Designing a nanobody against a DUF1987 domain-containing protein

The target is a DUF1987 domain-containing protein from a Bacteroidales bacterium, possibly just one domain of it.

Target sequence: MKRKAPVSKDLIIEATRTTLGVEYLYSKGVLRLLGDSYPENAADFFQPLLQWVNEYVRVPHEQTTVEFRVKYFNTSSSRYIFQIMEILHVFEAQGNTVQVVWRSQGQDDDMLETWRELMDELEMVYTVESE

Starting nanobody: QVQLVESGGGLVQAGGSLRLSCAASGFTPRIHLTHWYRQAPGKEREWVAAITGRKGTAHYADSVKGRFTISRDNAKNTVYLQMNSLKPEDTAVYYCNVAFNDDSDRQYRYWGQGTQVTVSS

Computed backbone of the complex, before any changes:
């Protein structure tokens, strides 16, 4: 019998000029990243997110929605974003529903194309939506 | 439009084997992920196994590990589920589900119609 999972709490981080806002809502199954990412120390920023996601996927969830409202991310951030999405791809392959959405800000496609390449490498299905 | 056809179901005695097929036809984009699910009467649908499209990595539910093997034949655009050492509790309608993106960044998930597997004691 699967446990009800009150084990982890929501992870909420306010965006700064150089680091993403994070809204990881455990009971709702919503994992949202917002803003810009070029942190001085990417490991310090992203390790808590990786830890959270690793805990989240230890139990089944009926629906998980991963939403990117991201304007910019640098190379070090892309490596961590890839690792997060790799965990979620395995989670999806294990029979959990994962919906991935990129919300376009109406800008040119530079970050979208980079992000698309990361998703294609994982064979992660996604939707691009306009704001 | 993608069309999915499951086949290979039937009646088999406990301990027997069946091989299910999930064949994609019509418009056939690159499939990213294929799942097998099953549903017995009056039960919730249960995830059974999955295989990824490029790496071919297989994942299994605990209830079928060691007995079922998922595989794919890219030339035929077909995914197989080899079911060995079948038990009466494996009796269900088996469904495949495929996931892919189109060229316009839209995701799609399609279900097959299902194939009946009945395991008699």
């Amino acid at each position: 019998m699967k446990r009800k999972a009150p084990v982890s709490k929501d992870l909420i981080i306010e965006a700064t000029r150089t680091t993403l806002g994070v809204e990881y809502l455990y009971s709702k199954g919503v994992l949202r990243l917002l803003g810009d990412s070029y942190p001085e120390n990417a490991a310090d920023f992203f390790q808590p997110l990786l830890q959270w996601v690793n805990e989240y996927v230890r139990v089944p969830h009926e629906q998980t929605t991963v939403e990117f409202r991201v304007k910019y991310f640098n190379t070090s951030s892309s490596r961590y974003i890839f690792q997060i999405m790799e965990i979620l791809h395995v989670f999806e392959a294990q029979g959990n529903t994962v919906q991935v959405v990129w919300r376009s800000q109406g800008q040119d496609d530079d970050m979208l194309e980079t992000w698309r390449e990361l998703m294609d490498e994982l064979e992660m299905v996604y939707t691009v939506e306009s704001e | 439009q993608v069309q999915l056809v499951e086949s290979g179901g039937g009646l088999v005695q406990a301990g027997g084997s069946l091989r299910l097929s999930c064949a994609a036809s019509g418009f056939t984009p690159r499939i990213h992920l294929t799942h097998w699910y099953r549903q017995a009467p009056g039960k919730e649908r249960e995830w059974v196994a999955a295989i990824t499209g490029r790496k071919g990595t297989a994942h299994y539910a605990d209830s079928v590990k060691g007995r079922f093997t998922i595989s794919r034949d890219n030339a035929k655009n077909t995914v197989y589920l080899q079911m060995n050492s079948l038990k009466p509790e494996d009796t269900a309608v088996y469904y495949c589900n495929v996931a892919f993106n189109d060229d316009s960044d839209r995701q799609y998930r399609y279900w097959g119609q299902g194939t009946q597997v009945t395991v008699s004691s």

The site spans the target's helical residues around E92 and D120, a loop including E123 to Y126, and strands around V98 and V128. Numbering is sequential along each chain, not by antibody convention. Structures and binding outcomes all come from computation, not measurement. Each variant mutates the template, the best binder so far.

1. The first mutation is N to W at position 101, in CDR3. The asparagine rests against target V125 and Y126 and hydrogen bonds to the Y126 backbone. Carrying tryptophan, the binder is probably far weaker than the template. No reliable binding pose emerges, perhaps because the bulky ring cannot fit where the small amide does.

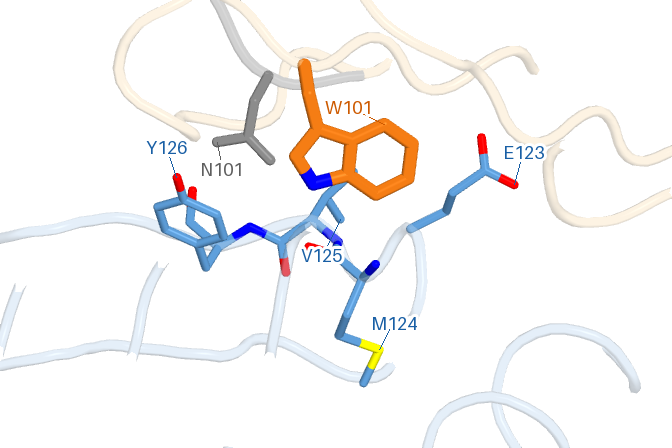
N to W at 101, overlaid on the template's pose near E123 to Y126, with the old side chain gray, the new orange and target residues blue. These views use one predicted model apiece and draw its polar contacts as dashes; the text counts only contacts that most of the models share.

2. Here R to G at position 106 is examined. This CDR3 arginine only grazes target Y126 and T127. Predicted binding is diminished. Glycine makes no lasting contact, and its flexibility may loosen the loop.

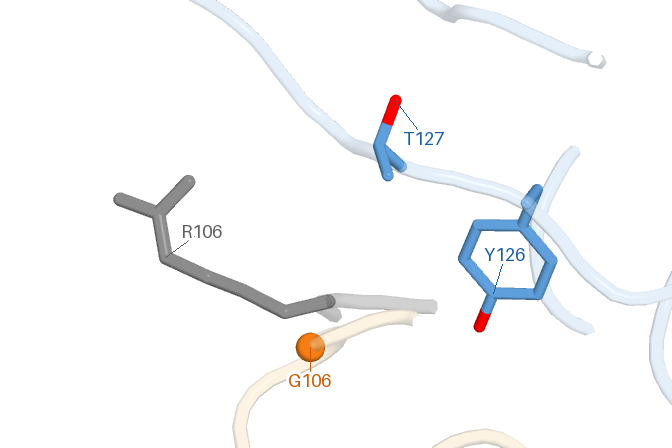
R to G at 106, beside target Y126 and T127.

3. Next comes F to Y at position 100, where the CDR3 ring brushes target V125. The predicted consequence is a gain in binding, and this becomes the template. Tyrosine touches V125 just as lightly, but binder T52 and Q107 gain hydrogen bonds to target E123 and T127, suggesting an indirect benefit.

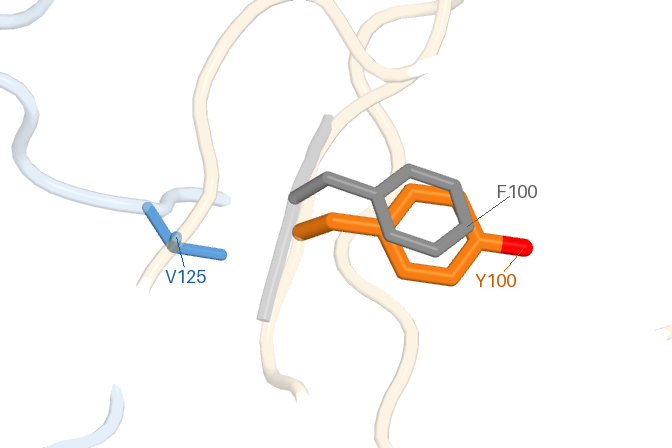
F to Y at 100, beside target V125.

4. This variant has D to E at position 105, in CDR3. The aspartate forms a salt bridge with target R116, hydrogen bonds to Y126, lies against Y126 and V128, and pairs backbones with V128. The mutation weakens modelled binding. Glutamate keeps all these interactions and binder Q107 gains some, so contacts do not explain the loss; the longer side chain may fit with strain.

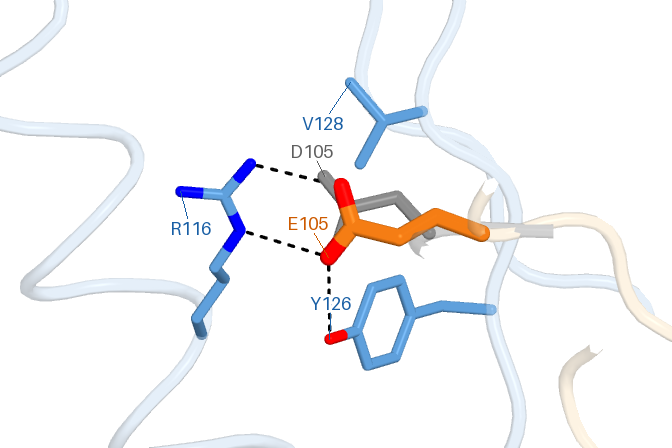
D to E at 105, with target R116, Y126 and V128.

5. The same aspartate, bonded to target R116, Y126 and V128, now changes from D to P at position 105. Versus the template, this is probably a much weaker binder. Proline touches all three but bonds to none, and CDR2 loses polar contacts too. Its lack of both charge and a backbone NH likely matters.

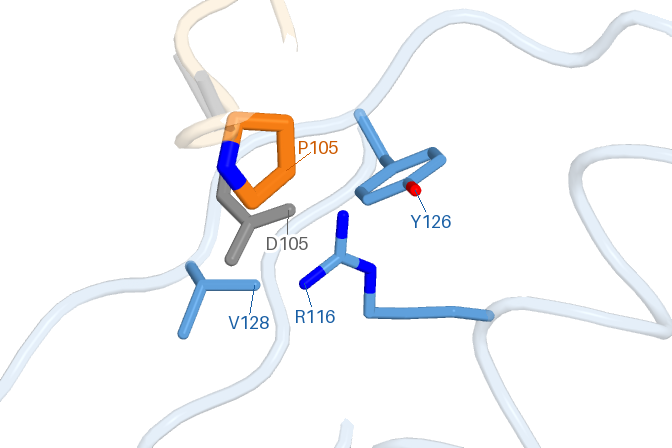
D to P at 105, with target R116, Y126 and V128.

6. In CDR1, L to K at position 33 replaces a leucine lying against target E92 and A93. Predicted recognition of the target is far poorer. Lysine bonds to H89 and forms a salt bridge with E92, yet both it and binder A50 lose contact with A93. Nonpolar packing seems worth more here than an ion pair.

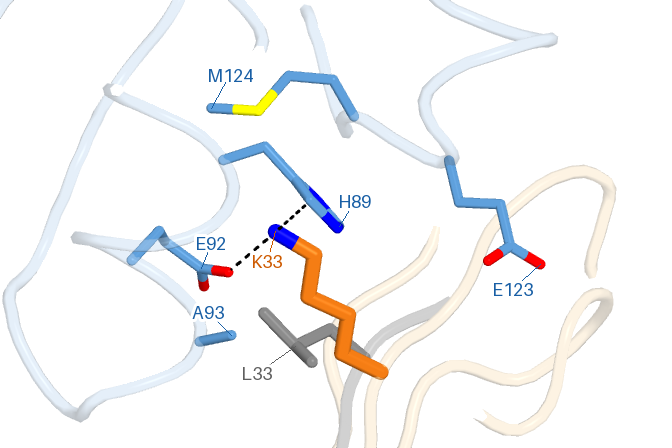
L to K at 33, with target H89, E92, A93, E123 and M124.

7. The mutation I to Y at position 31 alters a CDR1 residue nestled against target D120 and E123 through Y126. With tyrosine, the binder is probably far weaker. The model finds no convincing pose, suggesting that this spot cannot hold a large ring.

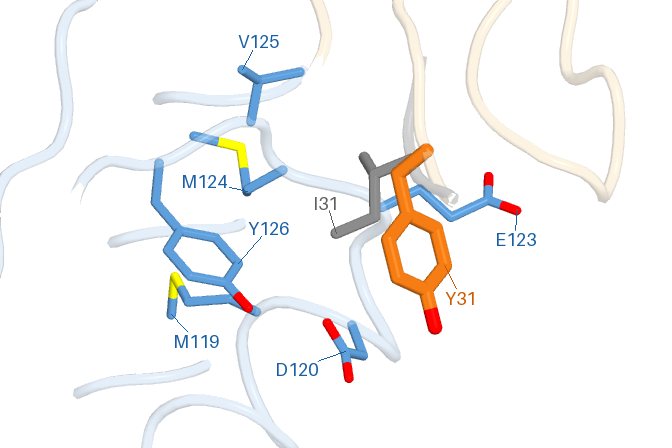
I to Y at 31, with target M119, D120 and E123 to Y126.

8. Here R to I at position 30 and R to Q at position 109 are examined together. Binder R30 forms a salt bridge with target D120 and a hydrogen bond with Y126; R109 pairs with E92. Predicted binding is sharply diminished, with no dependable pose. Removing two positive charges facing acidic residues is a plausible cause, though their shares cannot be separated.

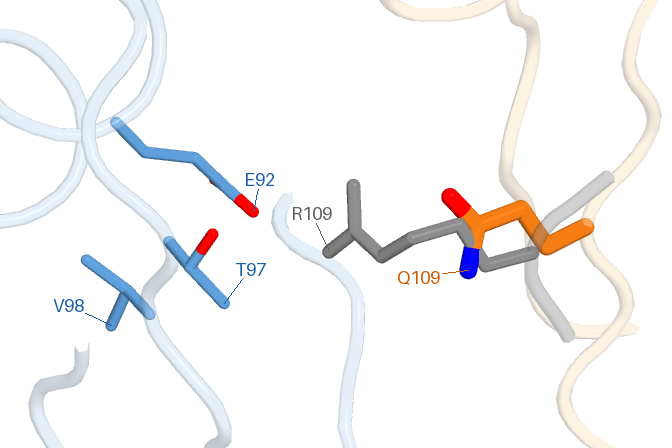
R to Q at 109, with target E92, T97 and V98.

9. This variant combines Y to F at position 100, which brushes target V125, with D to G at position 105, which engages R116, Y126 and V128. The predicted consequence is a large loss, and the pose becomes uncertain. Restoring phenylalanine only undoes variant 3, so losing the aspartate's bonds probably adds to the damage.

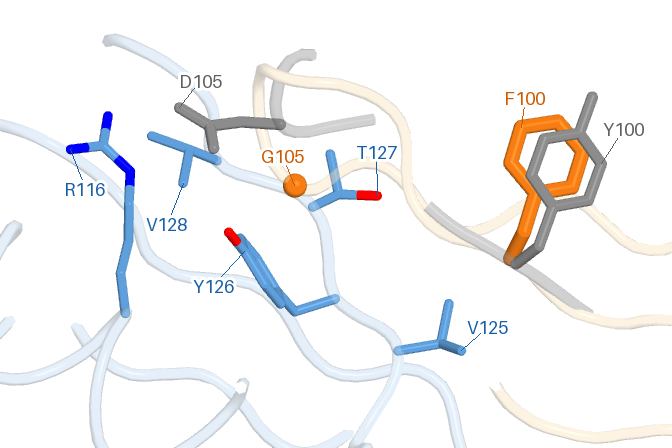
Y to F at 100 and D to G at 105, overlaid on the template's pose near target R116 and V125 to V128.

10. Now R to F at position 54 accompanies D to R at position 105. Binder R54, in CDR2, hydrogen bonds to target D120, E121 and E123, while D105 holds R116, Y126 and V128. The pair greatly weakens modelled binding. F54 keeps only the E123 contacts, and R105 merely touches V128. Repulsion from R116 may contribute, but neither mutation is tested alone.

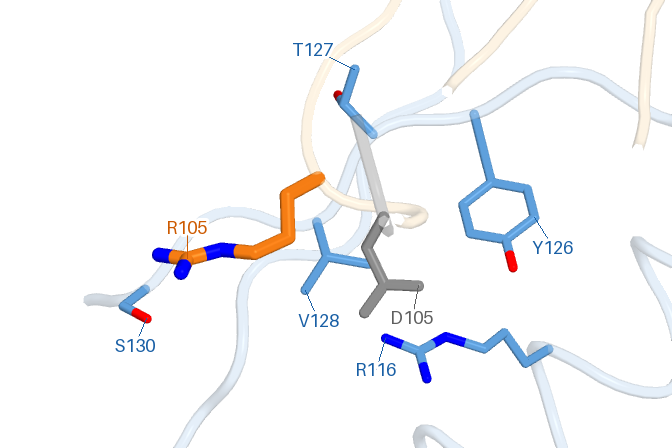
D to R at 105, with target R116, Y126 to V128 and S130.

11. The mutation H to K at position 32 replaces a CDR1 histidine with no stable target contact in this template. The variant is probably the stronger binder, and it becomes the template. Lysine forms a salt bridge with D120, hydrogen bonds to the M124 backbone and lies along E123 to V125. Its reach and charge appear to suit this acidic patch.

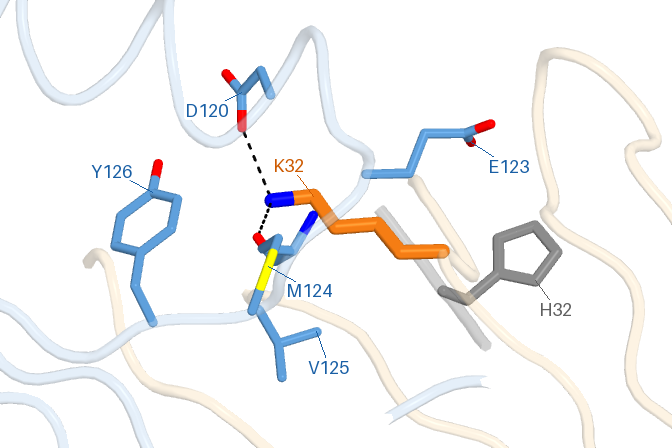
H to K at 32, with target D120 and E123 to Y126.

12. Next, K to H at position 32, the lysine bridging to target D120, joins R to T at position 106, which grazes Y126 and T127. Predicted recognition is poorer. Histidine touches E123 and V125 but loses the lysine's bonds, while threonine grazes as before. Undoing variant 11 could account for the loss, leaving threonine's effect unclear.

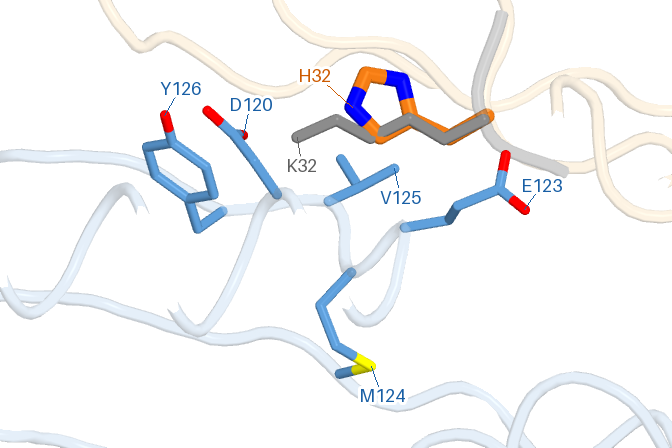
K to H at 32, with target D120 and E123 to Y126.

13. CDR2 receives G to S at position 53 and G to K at position 56. The first glycine's backbone hydrogen bonds to target E123; the second has no persistent contact. Carrying both mutations, the binder is probably stronger, and it becomes the template. Serine keeps the bond, lysine stays clear, and binder Q107 gains contact with target Q99. A stiffer loop or extra positive charge might help, but neither mutation can be credited alone.

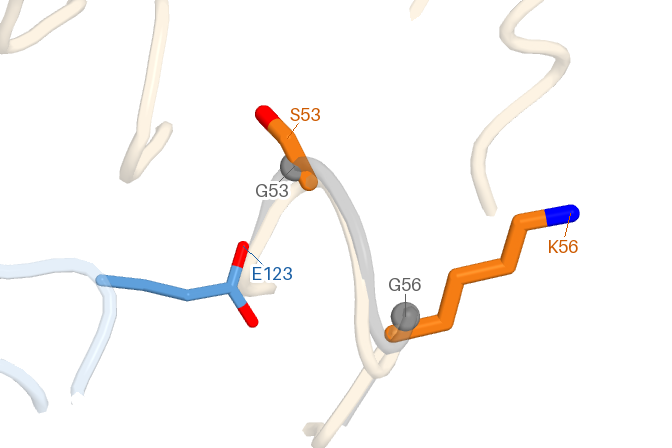
G to S at 53 and G to K at 56, with target E123.

14. Here R to Q at position 54 is examined. The arginine now forms a salt bridge and hydrogen bond with target E121 and also engages E123. Predicted binding is essentially unaffected, and the template stays. Glutamine keeps only the E123 contacts, so this salt bridge looks dispensable.

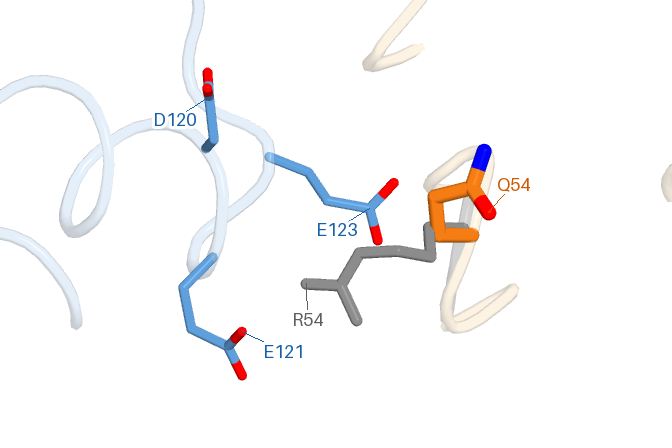
R to Q at 54, with target D120, E121 and E123.

15. This variant pairs S to I at position 53, whose backbone bonds to target E123, with A to D at position 99, which rests on V125. The predicted consequence is a large loss. Isoleucine loses the bond, aspartate brings negative charge near target E92, and binder H35 loses its hydrogen bonds to E92 and A93. Either mutation could be responsible.

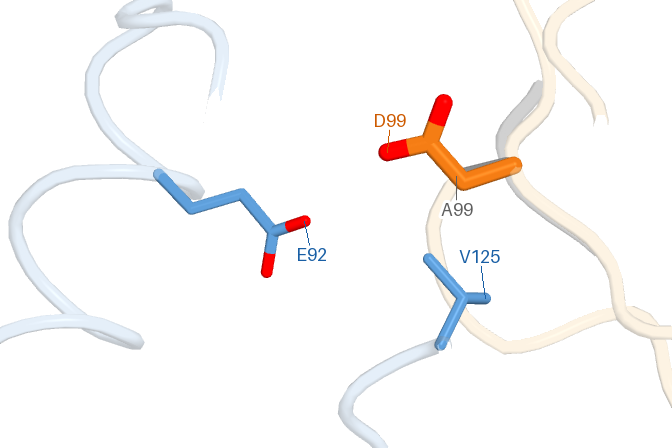
A to D at 99, with target E92 and V125.

16. The mutation R to K at position 106 changes an arginine now leaning on target T127. It leaves modelled binding about as it is, and the template stays. Lysine only skims Y126 and T127. Given glycine's result, a long, positive side chain may be enough here.

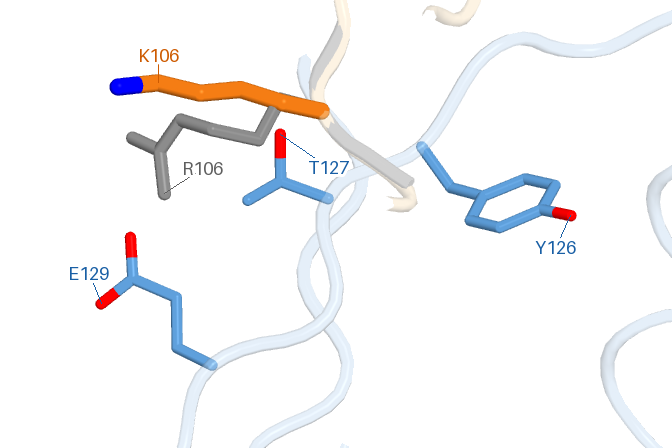
R to K at 106, with target Y126, T127 and E129.

The best design is variant 13, carrying K32, S53, K56 and Y100. It is predicted to bind far better than the starting nanobody, with a confidently modelled interface.

Final sequence: QVQLVESGGGLVQAGGSLRLSCAASGFTPRIKLTHWYRQAPGKEREWVAAITSRKKTAHYADSVKGRFTISRDNAKNTVYLQMNSLKPEDTAVYYCNVAYNDDSDRQYRYWGQGTQVTVSS

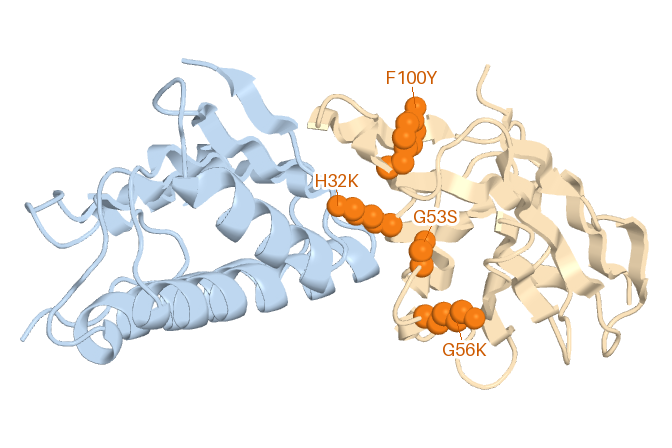
The final complex, with the target pale blue, the binder pale orange and side chains that differ from the start as orange spheres.

The predictions favor a binder that grips the target's D120 to V128 stretch while covering E92 and A93. In CDR3, they prefer a short acid at 105 facing target R116, a small amide at 101 against the Y126 backbone, and tyrosine at 100, with Q107 bonding alongside. In CDR1, they favor lysine at 32 for target D120 and aliphatic side chains at 31 and 33. CDR2 holds target E123 largely through its backbone, and does best with S53 and K56 together. Position 54 tolerates glutamine, and 106 lysine.

The predictions argue against large rings at 31 or 101, lysine at 33, glycine at 106 and replacing D105. Less certainly, since these mutations come in pairs, they discourage removing the arginines at 30 and 109, adding bulk at 53, or placing an acid at 99 near target E92.